The target is a CdiI immunity protein domain-containing protein from Caulobacter, possibly just one domain of it: MIQSGPLLSRLLRFFDDYDHGRCDEQIRRDYAELSARVEIATANMETAESEEEASQHWERAANDILRFLQRLDAPTVH

The starting binder is a nanobody (VHH), numbered sequentially along its chain: QVQLVESGGGLVQAGGSLRLSCAASGRRLSIYTMGWYRQAPGKQRELVAAINIFGFTAYGDFVKGRFTISRGNAKNTVYLQMNSLSVEDTAVYYCAAMRLKLIRESLRNEEYFRYWGQGTQVTVSS

Predicted structure:
């Protein structure tokens, strides 16, 4: 099962920033890469031979999402 | 790999309400974004509503707040509550599914919906 609560709240804030042009080019590029990895993960889950294999694919994608969101909250270095 | 069966269609008077249901069956249903499309005779099929497992939604412009998509507790059923119906809502309504994509714009892209139900007729009389 995909988690909700804090992760969903942070995703909603990111999408609000994205939709209103408050994301720089590197963040946009990182988001595109994340989106591609999530698509690969769900394709692999669809064709996985066992529920254990499918769960491993999702776990990796969920960690990627979490890491991306955590980077958004990191201090910017100039 | 996923099968979709719609129900709840029928005849309703203008101004009335109807609730459509879509039962999904198959493996790993949690990875699918679900949606409703409709097609009236002689018209192109158009998005009514879509919802992903995160709860993000998209609606067709014609909905104007009258319809609500929701997902059941077990995530194997999706609903379309239709209120304030008019004769222009008369169509065959299809349940559809695509694999989850993180990009929200995908909710509106019909090309990504790979699995389709048989459709249920909704007829709104004046």
């Amino acid at each position: 099962m995909i988690q909700s609560g804090p992760l969903l709240s942070r995703l909603l804030r990111f999408f609000d920033d994205y939709d209103h042009g408050r994301c720089d080019e590197q963040i946009r590029r990182d988001y595109a890469e994340l989106s591609a990895r999530v698509e690969i993960a769900t394709a692999n889950m669809e064709t996985a031979e066992s529920e254990e294999e499918a769960s491993q694919h999702w776990e990796r994608a969920a960690n990627d999402i979490l890491r991306f969101l955590q980077r958004l909250d990191a201090p910017t270095v100039h | 790999q996923v099968q979709l069966v719609e129900s709840g269609g029928g005849l309703v008077q203008a101004g009335g309400s109807l609730r459509l249901s879509c039962a999904a069956s198959g493996r790993r249903l949690s990875i699918y974004t679900m949606g409703w499309y409709r097609q009236a005779p002689g018209k192109q099929r158009e998005l009514v509503a879509a919802i992903n497992i995160f709860g993000f939604t998209a609606y067709g412009d014609f909905v104007k707040g009258r319809f609500t998509i929701s997902r059941g507790n077990a995530k194997n059923t999706v609903y379309l509550q239709m209120n304030s119906l008019s004769v222009e809502d008369t169509a065959v309504y299809y349940c559809a599914a695509m694999r989850l994509k993180l990009i929200r714009e995908s909710l509106r892209n019909e090309e990504y919906f790979r699995y389709w139900g048989q459709g249920t007729q909704v007829t709104v009389s004046s």

Every statement about binding here rests on scoring the interfaces of predicted structures, so structures and outcomes alike are computed rather than measured.

What happens when the starting binder, which is the current lead until a variant outscores it, receives p.Arg27Gly in CDR1? The modelled interface deteriorates sharply. Binder Arg27 hydrogen-bonds to the backbone of target Ala48, whereas the glycine variant cannot be placed reliably on the target. Losing that bond may matter, as may the extra flexibility that glycine gives a loop.

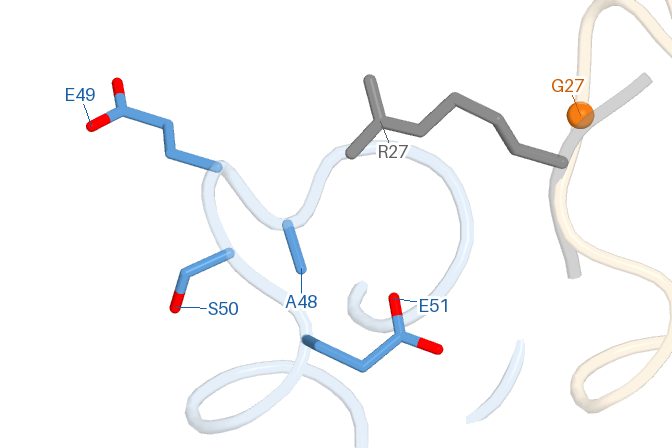
The p.Arg27Gly edit is shown with the old side chain in gray, the new residue in orange, and target Ala48, Glu49, Ser50 and Glu51 in blue. These views use one predicted model apiece and draw its polar contacts as dashes; the text counts only contacts that most of the models share.

How does the neighbouring edit p.Arg28Val fare? It scores about level with the current lead and is not kept. Binder Arg28 hydrogen-bonds to the target backbone at Met45, Ala48 and Ser50, rests against Met45, Ala48 and Ala54, and forms a salt bridge with Glu51. Valine retains only the Met45 contact. However, binder Arg27 takes over the bridge to target Glu51, and binder Ile31 reaches target Trp58, which may offset the losses.

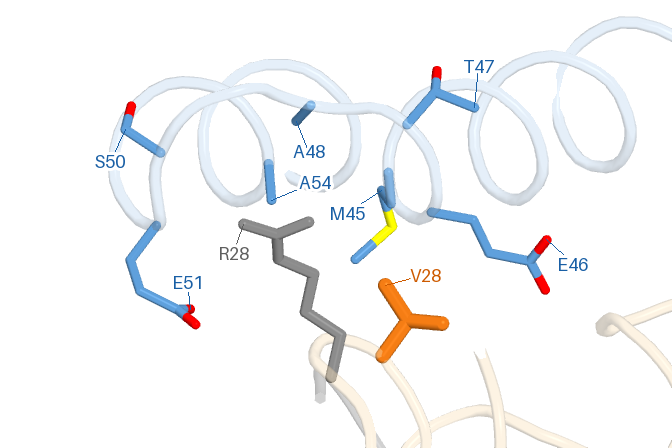
The p.Arg28Val edit appears with target residues including Met45, Ala48, Ser50 and Glu51.

What does adding a hydroxyl in CDR2, through p.Phe54Tyr, do? The variant scores far below the current lead. Binder Phe54 lies against target Ile2 and Leu11, and with tyrosine no dependable binding arrangement emerges. This nonpolar patch may offer the hydroxyl neither room nor a hydrogen-bond partner.

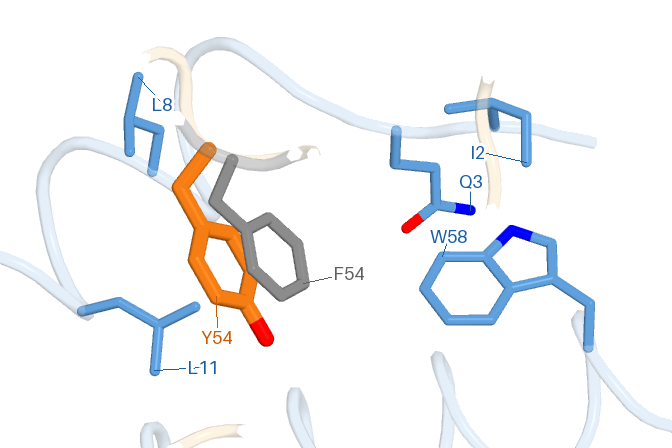
Target Ile2, Gln3, Leu8, Leu11 and Trp58 are drawn around p.Phe54Tyr.

How does p.Phe56Met, also in CDR2, compare? It outperforms the current lead in silico and takes its place. Binder Phe56 touches target Leu8, Leu12 and Phe15; methionine keeps these and adds Leu11. A flexible hydrophobic chain probably follows this helical surface more closely than a rigid ring can.

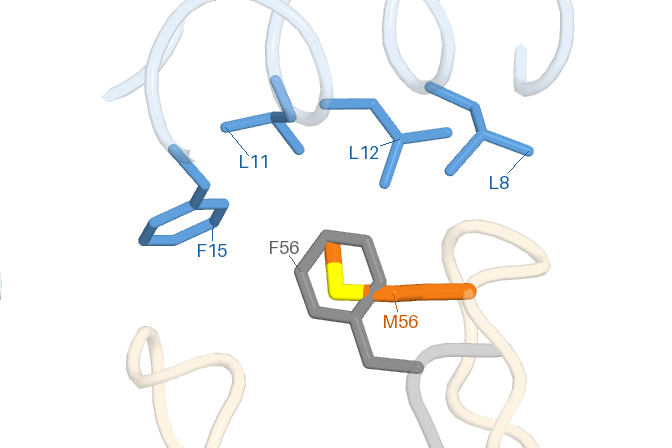
The p.Phe56Met edit is shown beside target Leu8, Leu11, Leu12 and Phe15.

With Met56 in the binder, what follows from p.Leu102Tyr in CDR3? The modelled interface deteriorates greatly. Binder Leu102 nestles among target Phe15, Leu34, Val38 and Ile65 and makes a backbone hydrogen bond with target Tyr31. The tyrosine variant has no trustworthy predicted placement, suggesting that a large ring with a polar tip fits this hydrophobic pocket poorly.

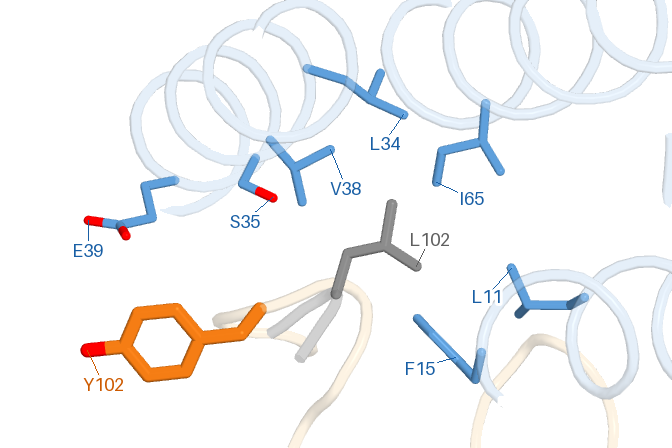
Target residues including Phe15, Leu34, Val38 and Ile65 surround p.Leu102Tyr.

What about a small side chain there, as in p.Leu102Ser? This variant also scores far below the current lead, and its predicted complex is uncertain. Serine is short and polar, so it probably leaves empty the space that leucine fills between target Phe15, Leu34, Val38 and Ile65.

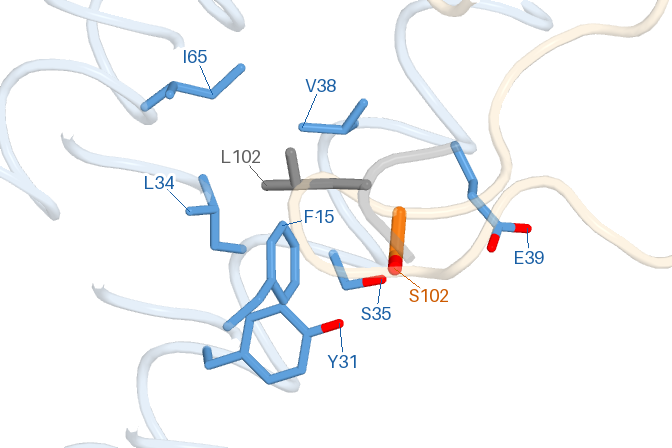
The p.Leu102Ser variant is laid onto the earlier design's pose, near target Phe15, Tyr31, Leu34, Val38 and Ile65.

What is the effect of removing a hydroxyl in CDR1 with p.Tyr32Phe? The variant underperforms the current lead in silico. Binder Tyr32 hydrogen-bonds to target Glu46. Phenylalanine still lies against that glutamate but cannot donate the bond, which likely explains the decline, although binder Met56 and Leu102 also lose some packing.

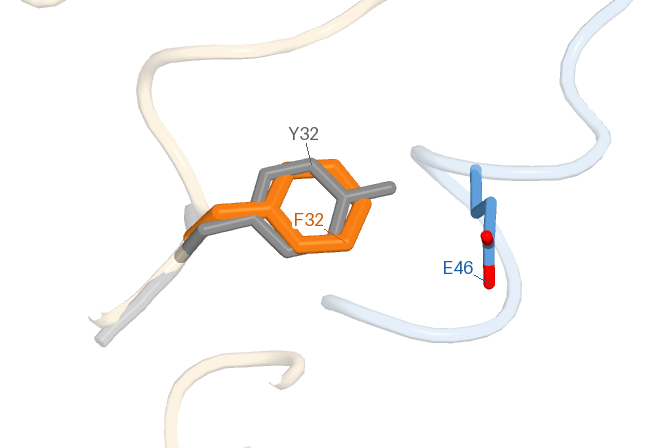
The p.Tyr32Phe edit is drawn next to target Glu46.

How does the design respond to p.Arg104Gly in CDR3? Its modelled interface deteriorates severely. Binder Arg104 leans on target Phe15 and forms a salt bridge with target Asp19. Glycine has no side chain for either job, a plausible reason why the prediction settles on no convincing complex.

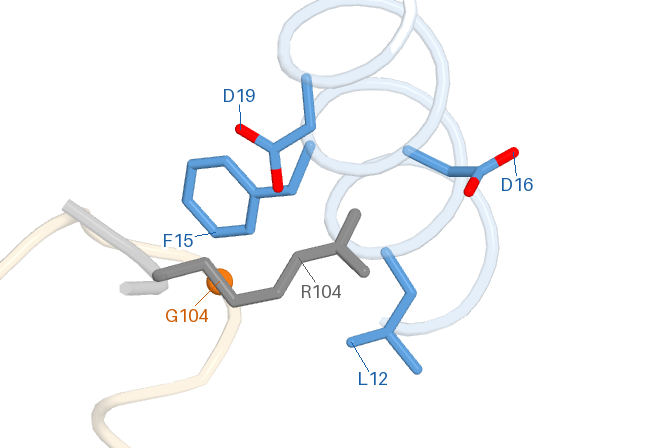
Target Leu12, Phe15, Asp16 and Asp19 accompany p.Arg104Gly.

Where does p.Phe54Val in CDR2 rank? It scores far below the current lead. In that design, binder Phe54 reaches target Leu7, Leu11 and Trp58, while valine only grazes Leu8. Taken with the tyrosine result, this suggests that the position needs a side chain that is both large and nonpolar.

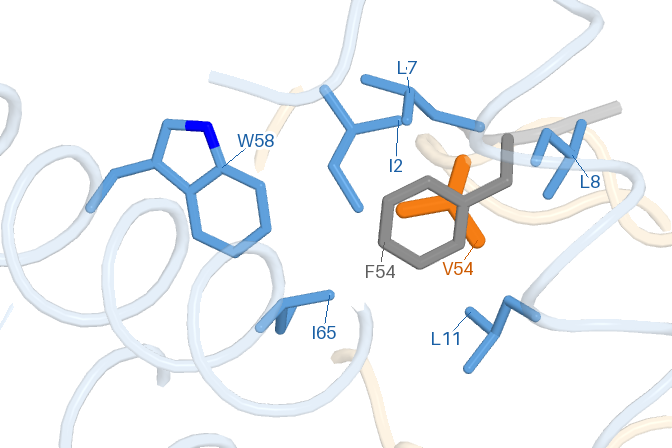
The p.Phe54Val edit appears among target residues including Leu7, Leu8, Leu11 and Trp58.

What comes of p.Lys101Tyr in CDR3? In silico, the variant underperforms the current lead by a wide margin. Binder Lys101 lies along target Glu39 and pairs with its negative charge. Tyrosine cannot form that salt bridge, which may be why the variant's position on the target becomes uncertain.

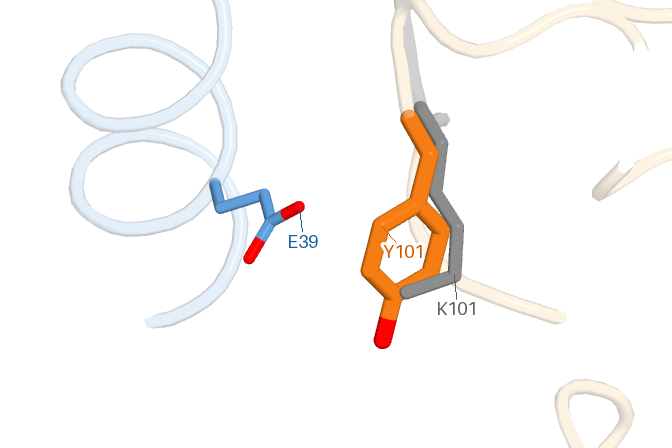
The p.Lys101Tyr edit is shown with target Glu39.

What if p.Tyr32Lys puts a positive charge in CDR1? The modelled interface deteriorates steeply. Lysine does not replace the hydrogen bond from binder Tyr32 to target Glu46 with a salt bridge, and it merely brushes target Met45. Binder Arg28 also loses its bridge to target Glu51. Since phenylalanine costs less here, both the ring and the hydroxyl of tyrosine seem to contribute.

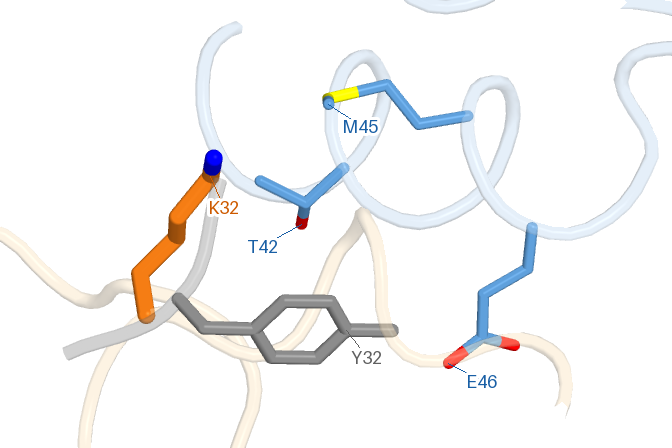
Target Thr42, Met45 and Glu46 are drawn around p.Tyr32Lys.

How does p.Arg28Leu in CDR1 perform? It scores below the current lead. Leucine preserves packing with target Met45 and Ala54 but gives up arginine's hydrogen bonds to the target backbone and its salt bridge to Glu51. Valine loses those too without a penalty; the difference may be that binder Arg27 does not pick up the bridge this time.

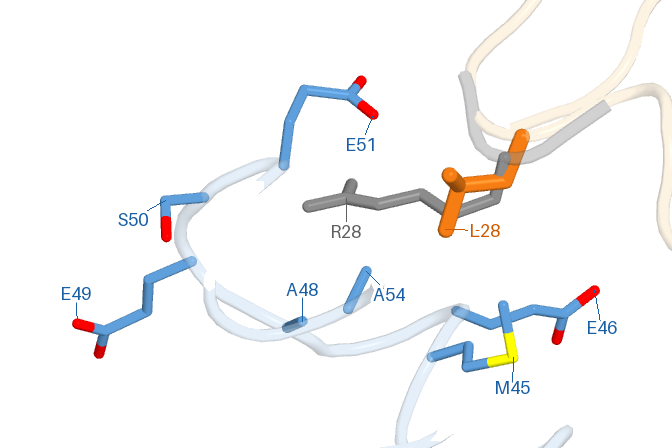
The p.Arg28Leu edit sits near target residues including Met45, Ala48, Glu51 and Ala54.

What does p.Asn109Arg in CDR3 change? The modelled interface improves, and this variant becomes the current lead, carrying p.Phe56Met+p.Asn109Arg. Neither asparagine nor arginine at this binder position touches the target consistently, so the contacts do not explain the gain.

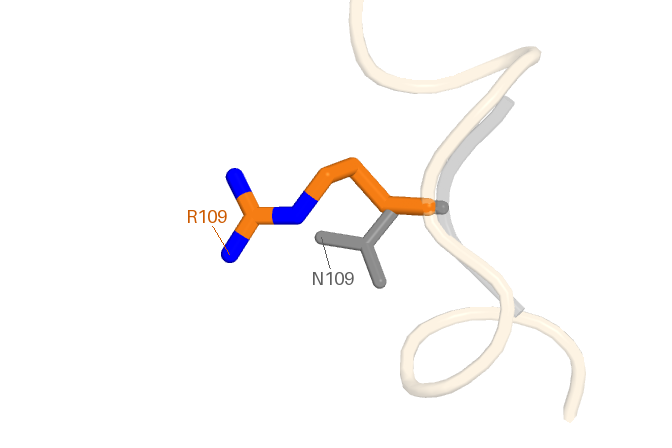
The p.Asn109Arg edit is shown with no target residue close enough to be drawn.

How does trimming a CDR3 side chain with p.Ile103Val turn out? The variant underperforms the current lead in silico. Binder Ile103 makes only glancing contact with target Phe15, Tyr31, Ser35 and Glu39, and valine skims just Tyr31 and Ser35. Isoleucine's extra carbon may cover useful surface, though such light contacts are thin evidence.

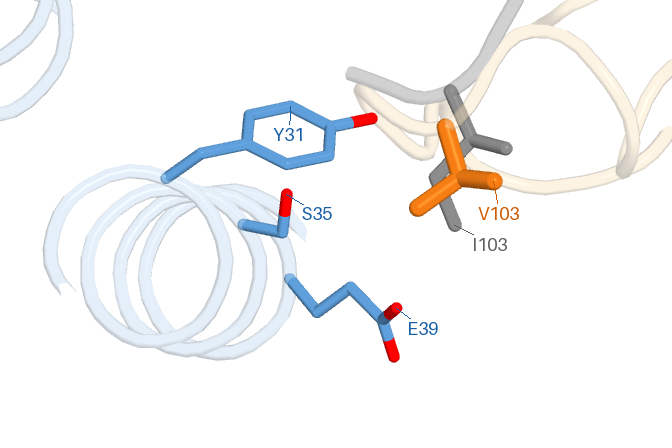
Target Tyr31, Ser35 and Glu39 appear beside p.Ile103Val.

What results from p.Tyr115Asn at the end of CDR3? The variant scores far below the current lead. Binder Tyr115 hydrogen-bonds to target Glu46, whereas asparagine makes no lasting target contact. Its amide can donate hydrogen bonds, but the side chain is probably too short to span the gap.

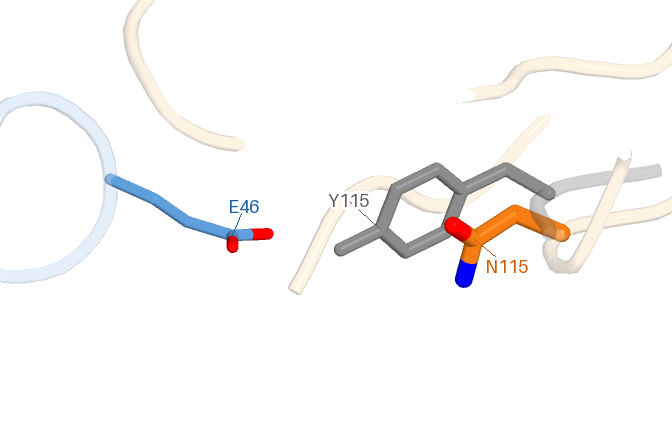
The p.Tyr115Asn edit is drawn with target Glu46.

How does an aromatic side chain in CDR1, from p.Arg28Trp, compare? The modelled interface deteriorates. Tryptophan rests against target Met45, Glu51 and Ala54, but arginine's salt bridge and hydrogen bonds to the target backbone disappear. As with leucine, binder Arg27 gains no replacement bridge, and packing alone appears not to make up the loss.

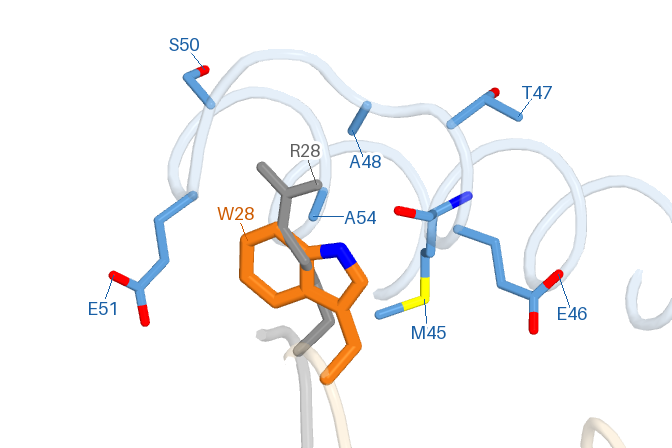
Target residues including Met45, Ala48, Glu51 and Ala54 surround p.Arg28Trp.

What happens with p.Leu102Trp in CDR3? It heavily underperforms the current lead in silico. There, binder Leu102 fits against target Phe15, Leu34 and Val38, while the tryptophan variant yields no reliable model of the complex. The fused rings are probably too bulky for this pocket.

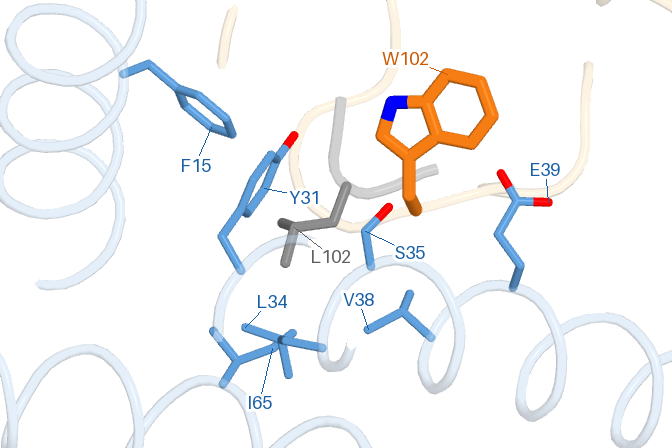
The p.Leu102Trp variant is laid onto the earlier design's pose, near target Phe15, Tyr31, Leu34 and Val38.

And how does the aliphatic replacement p.Leu102Val do? It scores far below the current lead, with its placement on the target left in doubt. Valine is hydrophobic, but it is shorter and branches closer to the backbone, so it may not reach target Phe15, Leu34 and Val38 as leucine does. With tyrosine, serine and tryptophan also faring poorly, the pocket appears selective for shape.

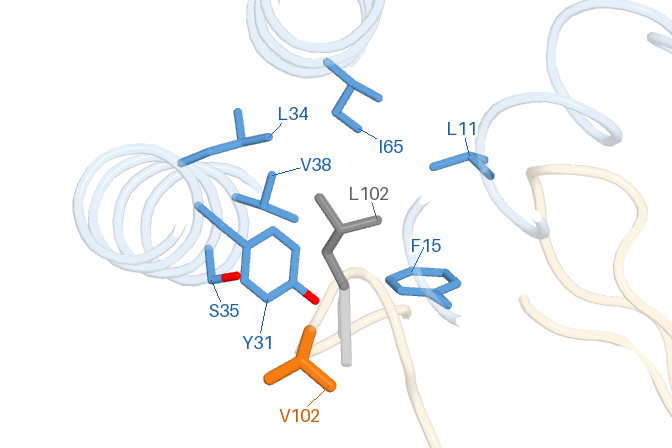
The p.Leu102Val edit appears with target residues including Phe15, Leu34, Val38 and Ile65.

What is the effect of p.Ser106Lys in CDR3? The variant scores above the current lead, and the edit is kept. Binder Ser106 has no persistent target contact, whereas lysine forms a salt bridge with target Glu39, which binder Lys101 also engages. The added charge pair is a likely source of the gain, though hydrophobic packing also shifts around binder Phe54, Met56 and Leu100.

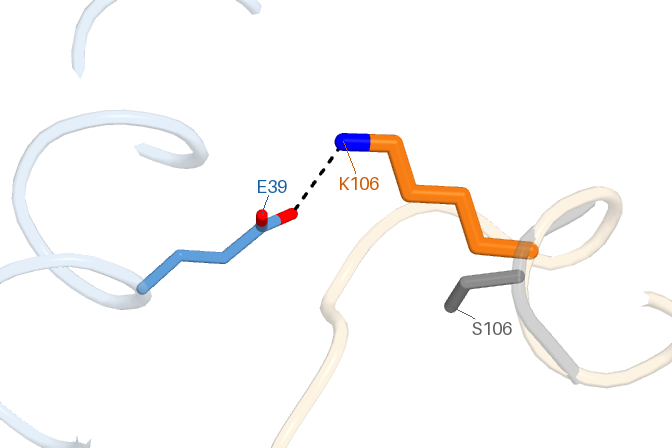
The p.Ser106Lys edit is shown beside target Glu39, with the old binder laid onto the new pose.

The best design in the series carries p.Phe56Met+p.Asn109Arg+p.Ser106Lys. It scores far above the starting binder, and its interface is predicted with confidence. Its sequence is: QVQLVESGGGLVQAGGSLRLSCAASGRRLSIYTMGWYRQAPGKQRELVAAINIFGMTAYGDFVKGRFTISRGNAKNTVYLQMNSLSVEDTAVYYCAAMRLKLIREKLRREEYFRYWGQGTQVTVSS

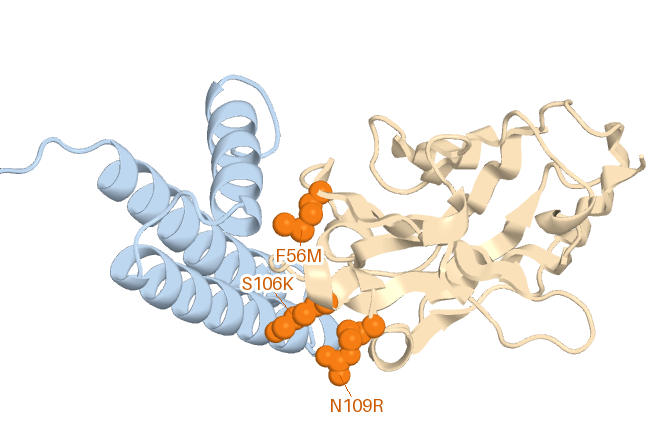
The whole final complex shows the target in pale blue and the binder in pale orange, with side chains that differ from the start as orange spheres.

What, then, does this target want from a binder? On its hydrophobic surface, the predictions favor closely fitted nonpolar side chains. Binder Phe54 supplies a large ring against the patch around target Leu8, Leu11 and Trp58, and binder Leu102 fits beside target Val38. At binder position 56, near target Phe15, methionine is preferred to phenylalanine, and at 103 isoleucine is preferred to valine.

For the target's acidic residues, the predictions favor long, positively charged or hydrogen-bonding partners. Binder Arg104 pairs with target Asp19, and binder Lys101 and Lys106 with target Glu39. Target Glu46 takes hydrogen bonds from binder Tyr32 and Tyr115 and a salt bridge from binder Arg99, which no variant tests. Binder Arg28 engages target Glu51 and the nearby backbone, although valine is tolerated there. Arginine is also favored at binder positions 27 and 109, even though neither has a steady target contact in the final model.

The predictions argue against resizing binder Leu102, shrinking Phe54 or giving it a hydroxyl, swapping Arg27 or Arg104 for glycine, and placing leucine or tryptophan at position 28. They also disfavor removing the charge of binder Lys101 or replacing the tyrosines that reach target Glu46, where a complementary charge or polar group seems to help only if it can reach its partner.